# Design review: a minibinder against a phage Barnase-EndoU-ColicinE5/D-RelE-like nuclease 2 domain protein

Target sequence: METILSKNNIPIRLTYKQWAHIVEAHNYMAGCLDLITETLSSPDYIVNGWSDEQIAIKHYPKTVITEKHVIVIFKENIKGNDGFIITAFMTSKVNKILKRGIIWKKMS

Starting binder, 75 residues: MTFEEMLKEAKKELATEEALKTLFKELMRAEKNPKSEEAEQLAFFILYEFLPEIDKKGYDVEEYKKEFKEEELNQ

The site on this nuclease-domain protein combined nonpolar side chains, including Trp50, Ile73, Phe84 and Ile86, with many charged ones. Target Arg13, Lys17, Lys75, Lys96 and Arg100 supplied positive charge, while the loop bearing Trp50 also held the acidic Asp52 and Glu53. The starting binder laid its third helix across this surface, with further contacts from helices 2 and 4.

All structures and binding outcomes here were computed, and none came from an assay. Each step made replacements in the best design so far and was compared with it.

## 1. Glu31Ile + Phe44Lys + Lys65Asp

Binder Glu31, in helix 2, formed a salt bridge with target Lys75, and Phe44, in helix 3, lay against target Ser51, Glu53 and Ile86. Binder Lys65, in helix 4, touched target Trp50 and hydrogen-bonded to its backbone. The variant was predicted to bind far worse and was dropped.

It could not be placed reliably on the target. Putting a charge beside target Ile86 may have been costly, but no replacement was tested alone.

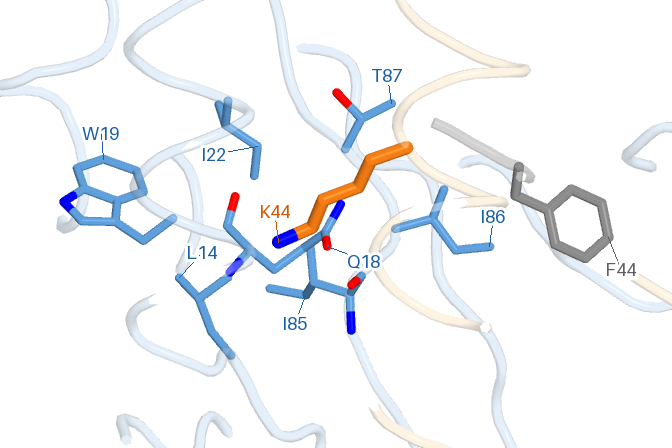
Phe44Lys laid onto the earlier design's pose near target Gln18, Ile86 and Thr87, with the old side chain gray, the new one orange and target residues blue. Dashes in these pictures mark polar contacts in a single prediction; the text follows the consensus of the predictions, so the two can differ.

## 2. Gln41Met + Leu42Val + Asp55Thr

Along binder helix 3, Gln41 rested on target Phe84, Leu42 grazed target Gln18 and His21, and Asp55 met target Lys96. With these replacements in place, predicted binding was about the same, and the starting design stayed.

Met41 reached target Thr15 and Gln18 as well as Phe84, Val42 remained peripheral, and Thr55 had no lasting contact. Gains and losses may have cancelled.

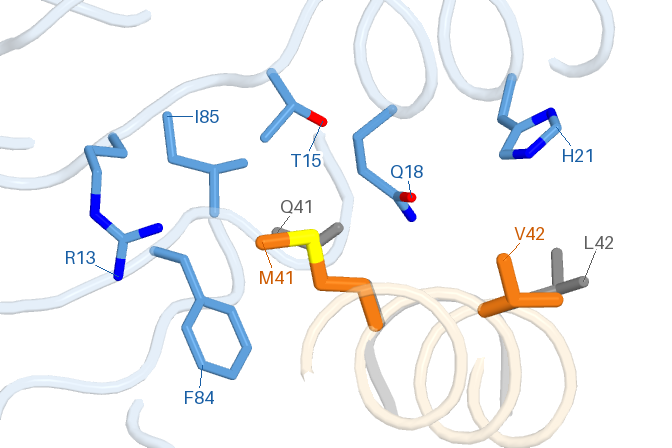
Gln41Met + Leu42Val with target Thr15, Gln18, His21 and Phe84.

## 3. Glu38Ser + Phe44Arg + Asp55Glu

In binder helix 3, Glu38 paired with target Lys17, Phe44 covered target Ser51, Glu53 and Ile86, and Asp55 touched target Lys96. So altered, the binder was expected to engage the target far less readily, and it was set aside.

No dependable binding geometry emerged. As in step 1, position 44 had become positive, which suggested, without proving, that a cation was unwelcome there.

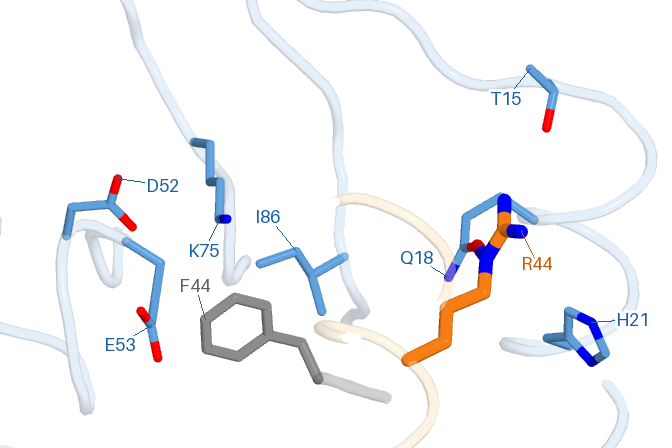
Phe44Arg with target Asp52, Glu53, Lys75 and Ile86.

## 4. Gln41His + Phe45Leu + Asp55Ile

Binder Phe45, in helix 3, sat among target His21, Ile22, Ala25 and Thr87, while binder Gln41 and Asp55 met target Phe84 and Lys96, respectively. The replacements yielded a binder modelled to grip far less firmly, and none was kept.

Its position on the target was uncertain. Losing the broad aromatic surface at 45 was one plausible cause.

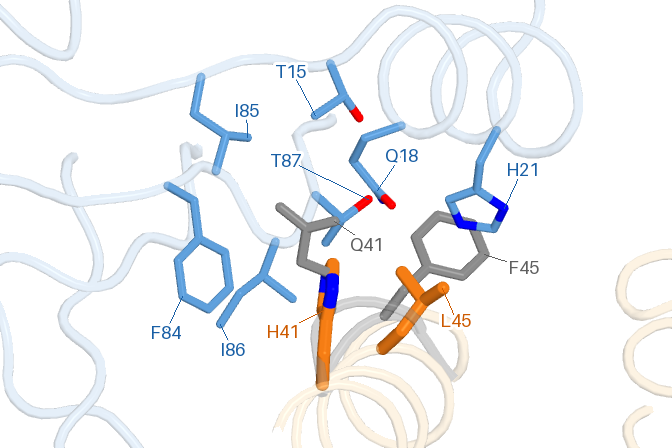
Phe45Leu + Gln41His with target Gln18, His21, Phe84 and Thr87.

## 5. Gln41Arg

Binder Gln41, which lay against target Phe84, was replaced alone. The variant was predicted to lower affinity sharply, so the starting design remained.

There was no trustworthy complex to inspect. The added positive charge may have been repelled by target Arg13 and Lys17, at least with the surrounding binder residues unchanged.

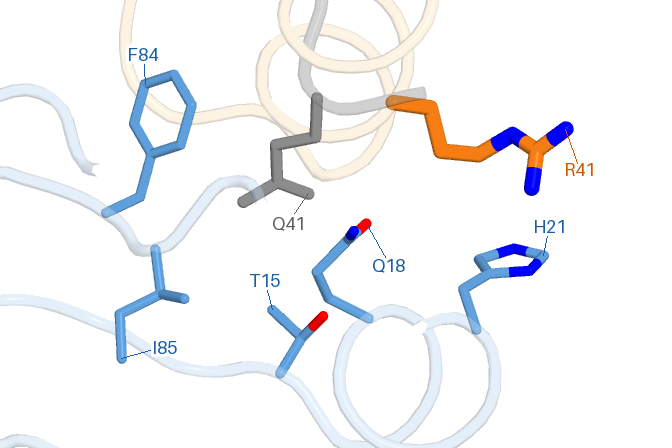
Gln41Arg with target Thr15, Gln18 and Phe84.

## 6. Phe24Trp + Glu37Gln

Binder Phe24, in helix 2, touched target Trp50. Binder Glu37, in helix 3, formed a salt bridge with target Arg13 and leaned on target Phe84. The variant was computed to bind about equally well and was not adopted.

Trp24 still met target Trp50, and Gln37 kept both partners, now hydrogen-bonding to target Arg13. Similar contacts probably explained the similar outcome.

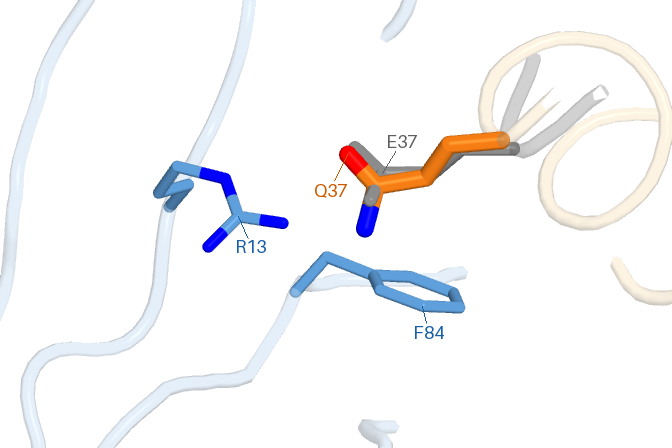
Glu37Gln with target Arg13 and Phe84.

## 7. Leu14Asn + Gln41Arg + Leu42Asp

Binder Leu14, in a loop, had no stable target contact. Binder Gln41 touched target Phe84, and Leu42 only brushed target Gln18 and His21. With all three replacements in place, predicted binding was stronger, and this became the best design so far.

Asp42 formed a salt bridge with target Lys17, and Arg41 lay against target Gln18 and Phe84 despite the nearby charge of Arg13. Binder Glu38 and Phe45 lost their packing against target Lys17 and Ile22, respectively. Since Gln41Arg alone had fared badly, its companions mattered. Asn14 made no lasting contact, so the likelier helper was Asp42, which could offset the arginine's charge beside a basic patch.

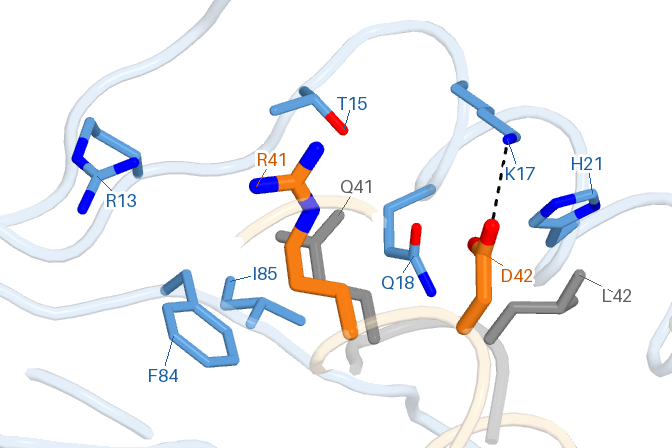
Gln41Arg + Leu42Asp with target Arg13, Lys17, Gln18 and Phe84.

## 8. Phe3Ile + Tyr48Ser + Leu51Phe

Binder Phe3, in helix 1, had no persistent target partner. In helix 3, Tyr48 hydrogen-bonded to target Glu53 and the Trp50 backbone and touched target Ile73 and Thr87, while Leu51 met target Trp50. The resulting binder was expected to bind less readily and was discarded.

Ser48 retained only the contact with target Ile73. Phe51 still reached target Trp50, but binder Phe24 no longer did. Serine was probably too short to reproduce the tyrosine's hydrogen bonds and packing.

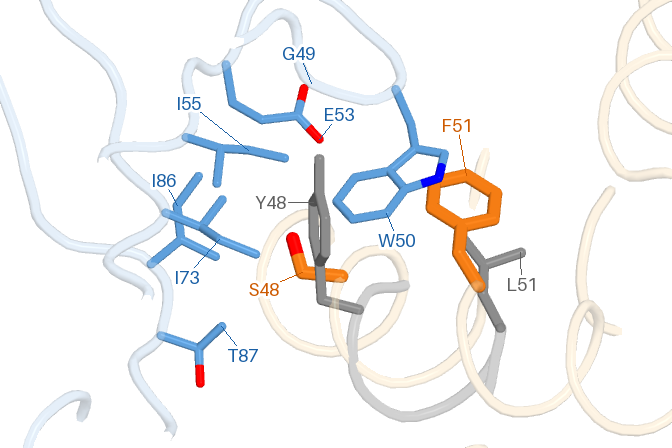
Tyr48Ser + Leu51Phe with target Trp50, Glu53, Ile73 and Thr87.

## 9. Arg41Ile + Phe45Asn + Tyr48Trp

Binder Arg41 contacted target Gln18 and Phe84, Phe45 covered target His21, Ile86 and Thr87, and Tyr48 hydrogen-bonded to the target's Trp50 loop. The replacements gave a binder predicted to hold less firmly, and they were not retained.

Ile41 preserved the packing, and Trp48 kept a hydrogen bond to target Glu53 but not to the Trp50 backbone. Asn45 reached only target His21, and binder Glu49 and Lys65 lost hydrogen bonds. Less nonpolar coverage at 45 and extra bulk at 48 may both have contributed.

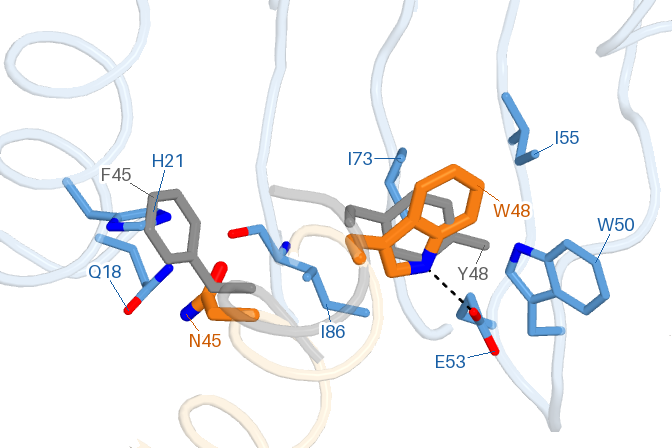
Tyr48Trp + Phe45Asn with target His21, Trp50, Glu53 and Ile73.

## 10. Phe44Leu

Binder Phe44 pressed against target Ser51, Glu53, Lys75 and Ile86. Its replacement was computed to enhance affinity and was carried forward.

Leu44 touched only target Ile86, and binder Arg41 gained a hydrogen bond to target Gln18. Leucine apparently preserved the useful nonpolar contact without crowding the polar neighbors, perhaps letting the helix settle.

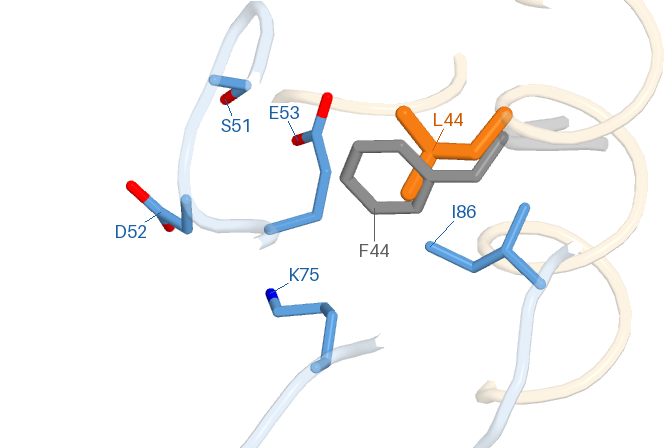
Phe44Leu with target Ser51, Glu53, Lys75 and Ile86.

## 11. Glu37Tyr

Binder Glu37 paired with target Arg13 and touched target Phe84, but lay near the like charge of target Asp82. The variant was predicted to bind about equally well, and glutamate stayed.

Tyr37 kept only the Phe84 contact, and binder Glu38 lost its salt bridge to target Lys17. Ring packing and relief of repulsion may have balanced the lost ion pairs.

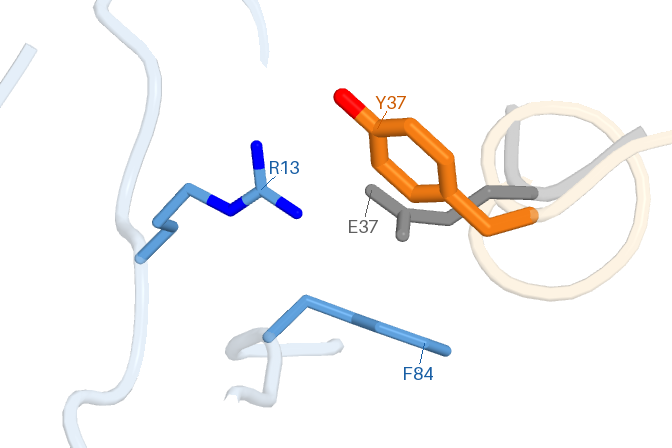
Glu37Tyr with target Arg13 and Phe84.

## 12. Glu37Tyr + Glu38Ala + Val61Lys

Binder Glu37 and Glu38 formed salt bridges with target Arg13 and Lys17, respectively, and Val61, in helix 4, touched target Trp50. With these replacements, modelled binding was weaker than for the best design so far, which was retained.

Tyr37 met target Arg13 and Phe84 and hydrogen-bonded to target Asp82, while Ala38 fell out of contact. Lys61 touched target Trp50, but binder Leu51 and Glu62 lost it. Glu37Tyr alone had been neutral, so suspicion fell on its companions, which made the binder more positive and may have disturbed the packing around Trp50.

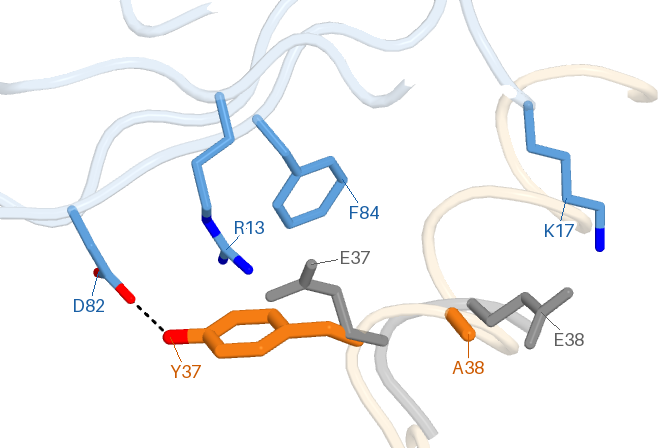
Glu37Tyr + Glu38Ala with target Arg13, Lys17, Asp82 and Phe84.

## 13. Glu37Lys

This step reversed the charge of binder Glu37, the partner of target Arg13 and Phe84. The binder was now expected to bind less readily, and the replacement was dropped.

Lys37 only skimmed target Phe84, and binder Arg41 lost its hydrogen bond to target Gln18. Because neutral residues had been tolerated at 37, positive charge near target Arg13 was a likelier cause than the missing salt bridge.

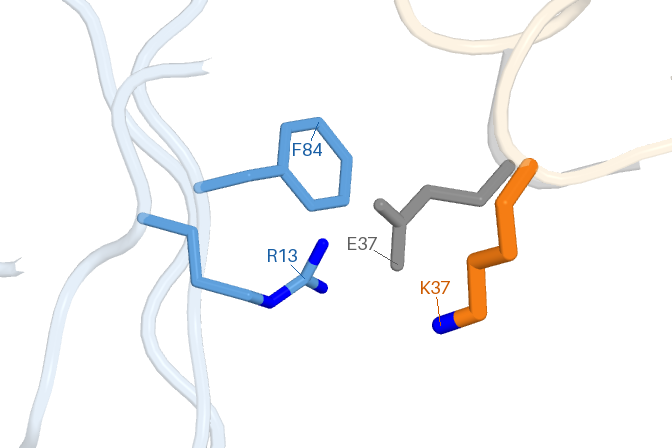
Glu37Lys with target Arg13 and Phe84.

## 14. Glu31Ile + Val61Ala

Binder Glu31 by now hydrogen-bonded to target Ser51, close to the acidic target Glu53, and Val61 rested on target Trp50. The pair yielded a binder predicted to grip far more firmly, and both replacements were carried forward.

Ile31 scarcely reached target Ser51, while Ala61 still met target Trp50. Binder Leu44 gained contact with target Glu53, and Tyr48 with target Ile55 and Thr87, although its hydrogen bond to the Trp50 backbone was lost. Removing repulsion and trimming bulk may have allowed closer seating, but the two effects were not separated.

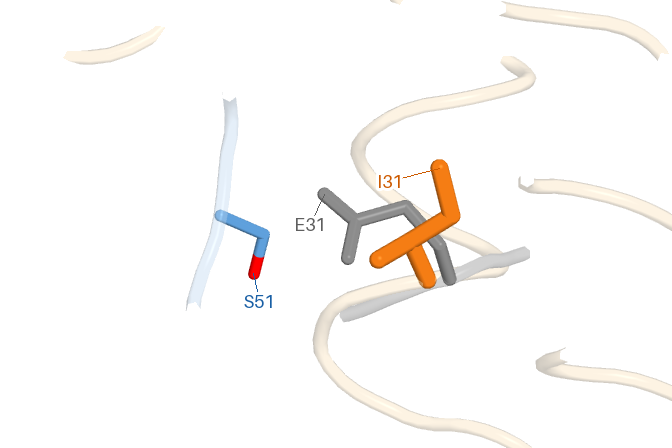
Glu31Ile with target Ser51.

## 15. Met28Ser + Leu51Val + Glu62Tyr

Binder Met28, Leu51 and Glu62, from helices 2, 3 and 4, all touched target Trp50, and Glu62 also paired with target Arg100. The variant was computed to lower affinity greatly and was rejected.

Val51 kept its contact, but Ser28 lost the target, and Tyr62 merely grazed Trp50 and could not form the salt bridge. The likely cost was a thinner enclosure of the tryptophan together with the lost ion pair.

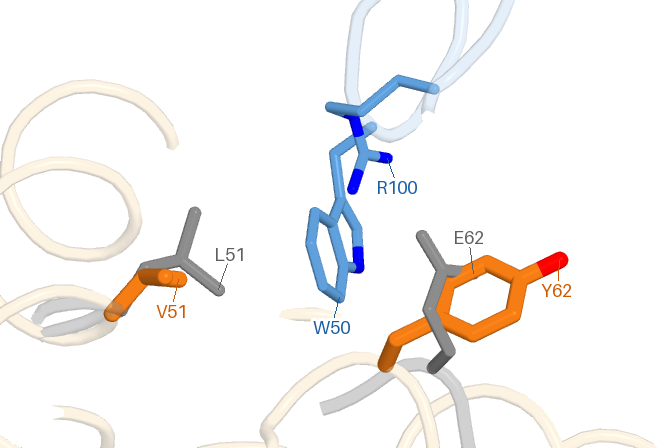
Glu62Tyr + Leu51Val with target Trp50 and Arg100.

## 16. Leu44Trp + Phe45Asn

Binder Leu44 lay against target Glu53 and Ile86, and Phe45 against target His21, Ile86 and Thr87. The variant was predicted to bind worse and was not kept.

Trp44 spread onto target Ser51 and Phe84. Asn45 hydrogen-bonded to target Gln18 and kept His21, but left Ile86 and Thr87. Binder Glu40 lost packing against target Lys75, and Arg41 lost target Gln18. Crowding at 44, the missing ring at 45, or both could have been responsible.

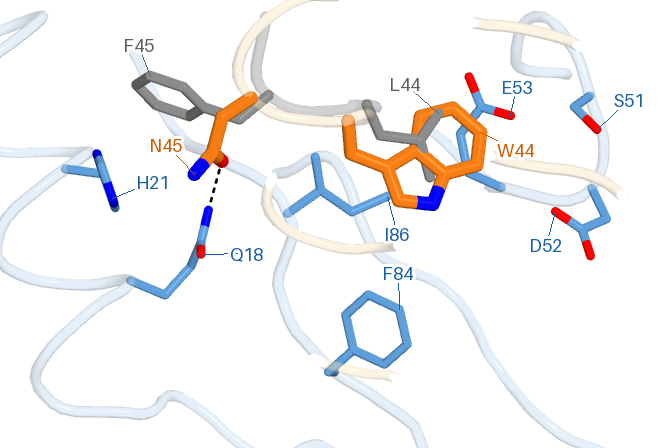
Phe45Asn + Leu44Trp with target Gln18, His21, Glu53, Phe84 and Ile86.

## The best design overall

The design from step 14 ranked highest, with predicted binding far better than that of the start. It carried Leu14Asn + Glu31Ile + Gln41Arg + Leu42Asp + Phe44Leu + Val61Ala.

Final sequence: MTFEEMLKEAKKENATEEALKTLFKELMRAIKNPKSEEAERDALFILYEFLPEIDKKGYDAEEYKKEFKEEELNQ

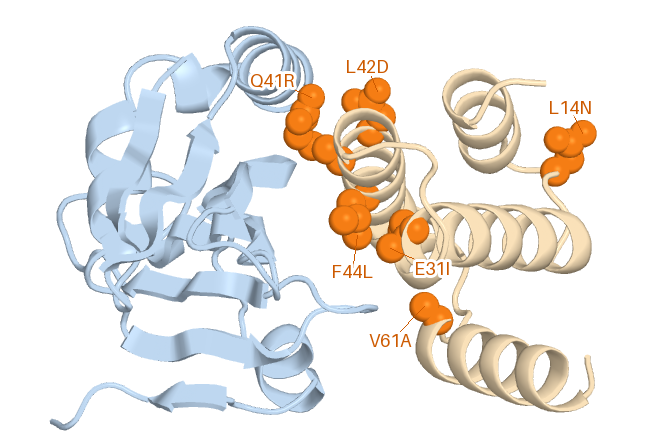
The whole final complex, with the target pale blue, the binder pale orange and the side chains that differ from the start as orange spheres.

## What this target wants from a binder

The predictions favored a helix 3 with leucine at 44 against target Ile86, phenylalanine at 45 across target His21, Ile86 and Thr87, and tyrosine at 48 reaching target Glu53 and Ile73. They also favored surrounding target Trp50 with binder Phe24, Met28, Leu47, Leu51, Glu62 and Lys65. A small residue at 61 together with an uncharged, nonpolar one at 31 gave the largest predicted gain.

Around this core, the favored design matched binder Glu38 and Asp42 to target Lys17, Glu40 to target Lys75, Asp55 to target Lys96, and Glu62 to target Arg100. Binder position 37 accepted acidic or neutral residues, while Arg41 was favored only in the company of Asp42 and Asn14.

The predictions argued against uncompensated positive charge at binder positions 37 and 41. They also disfavored a cation or tryptophan at 44, loss of the ring at 45, replacement of Tyr48, and reduced packing around target Trp50, although these warnings rested on variants with several replacements at once.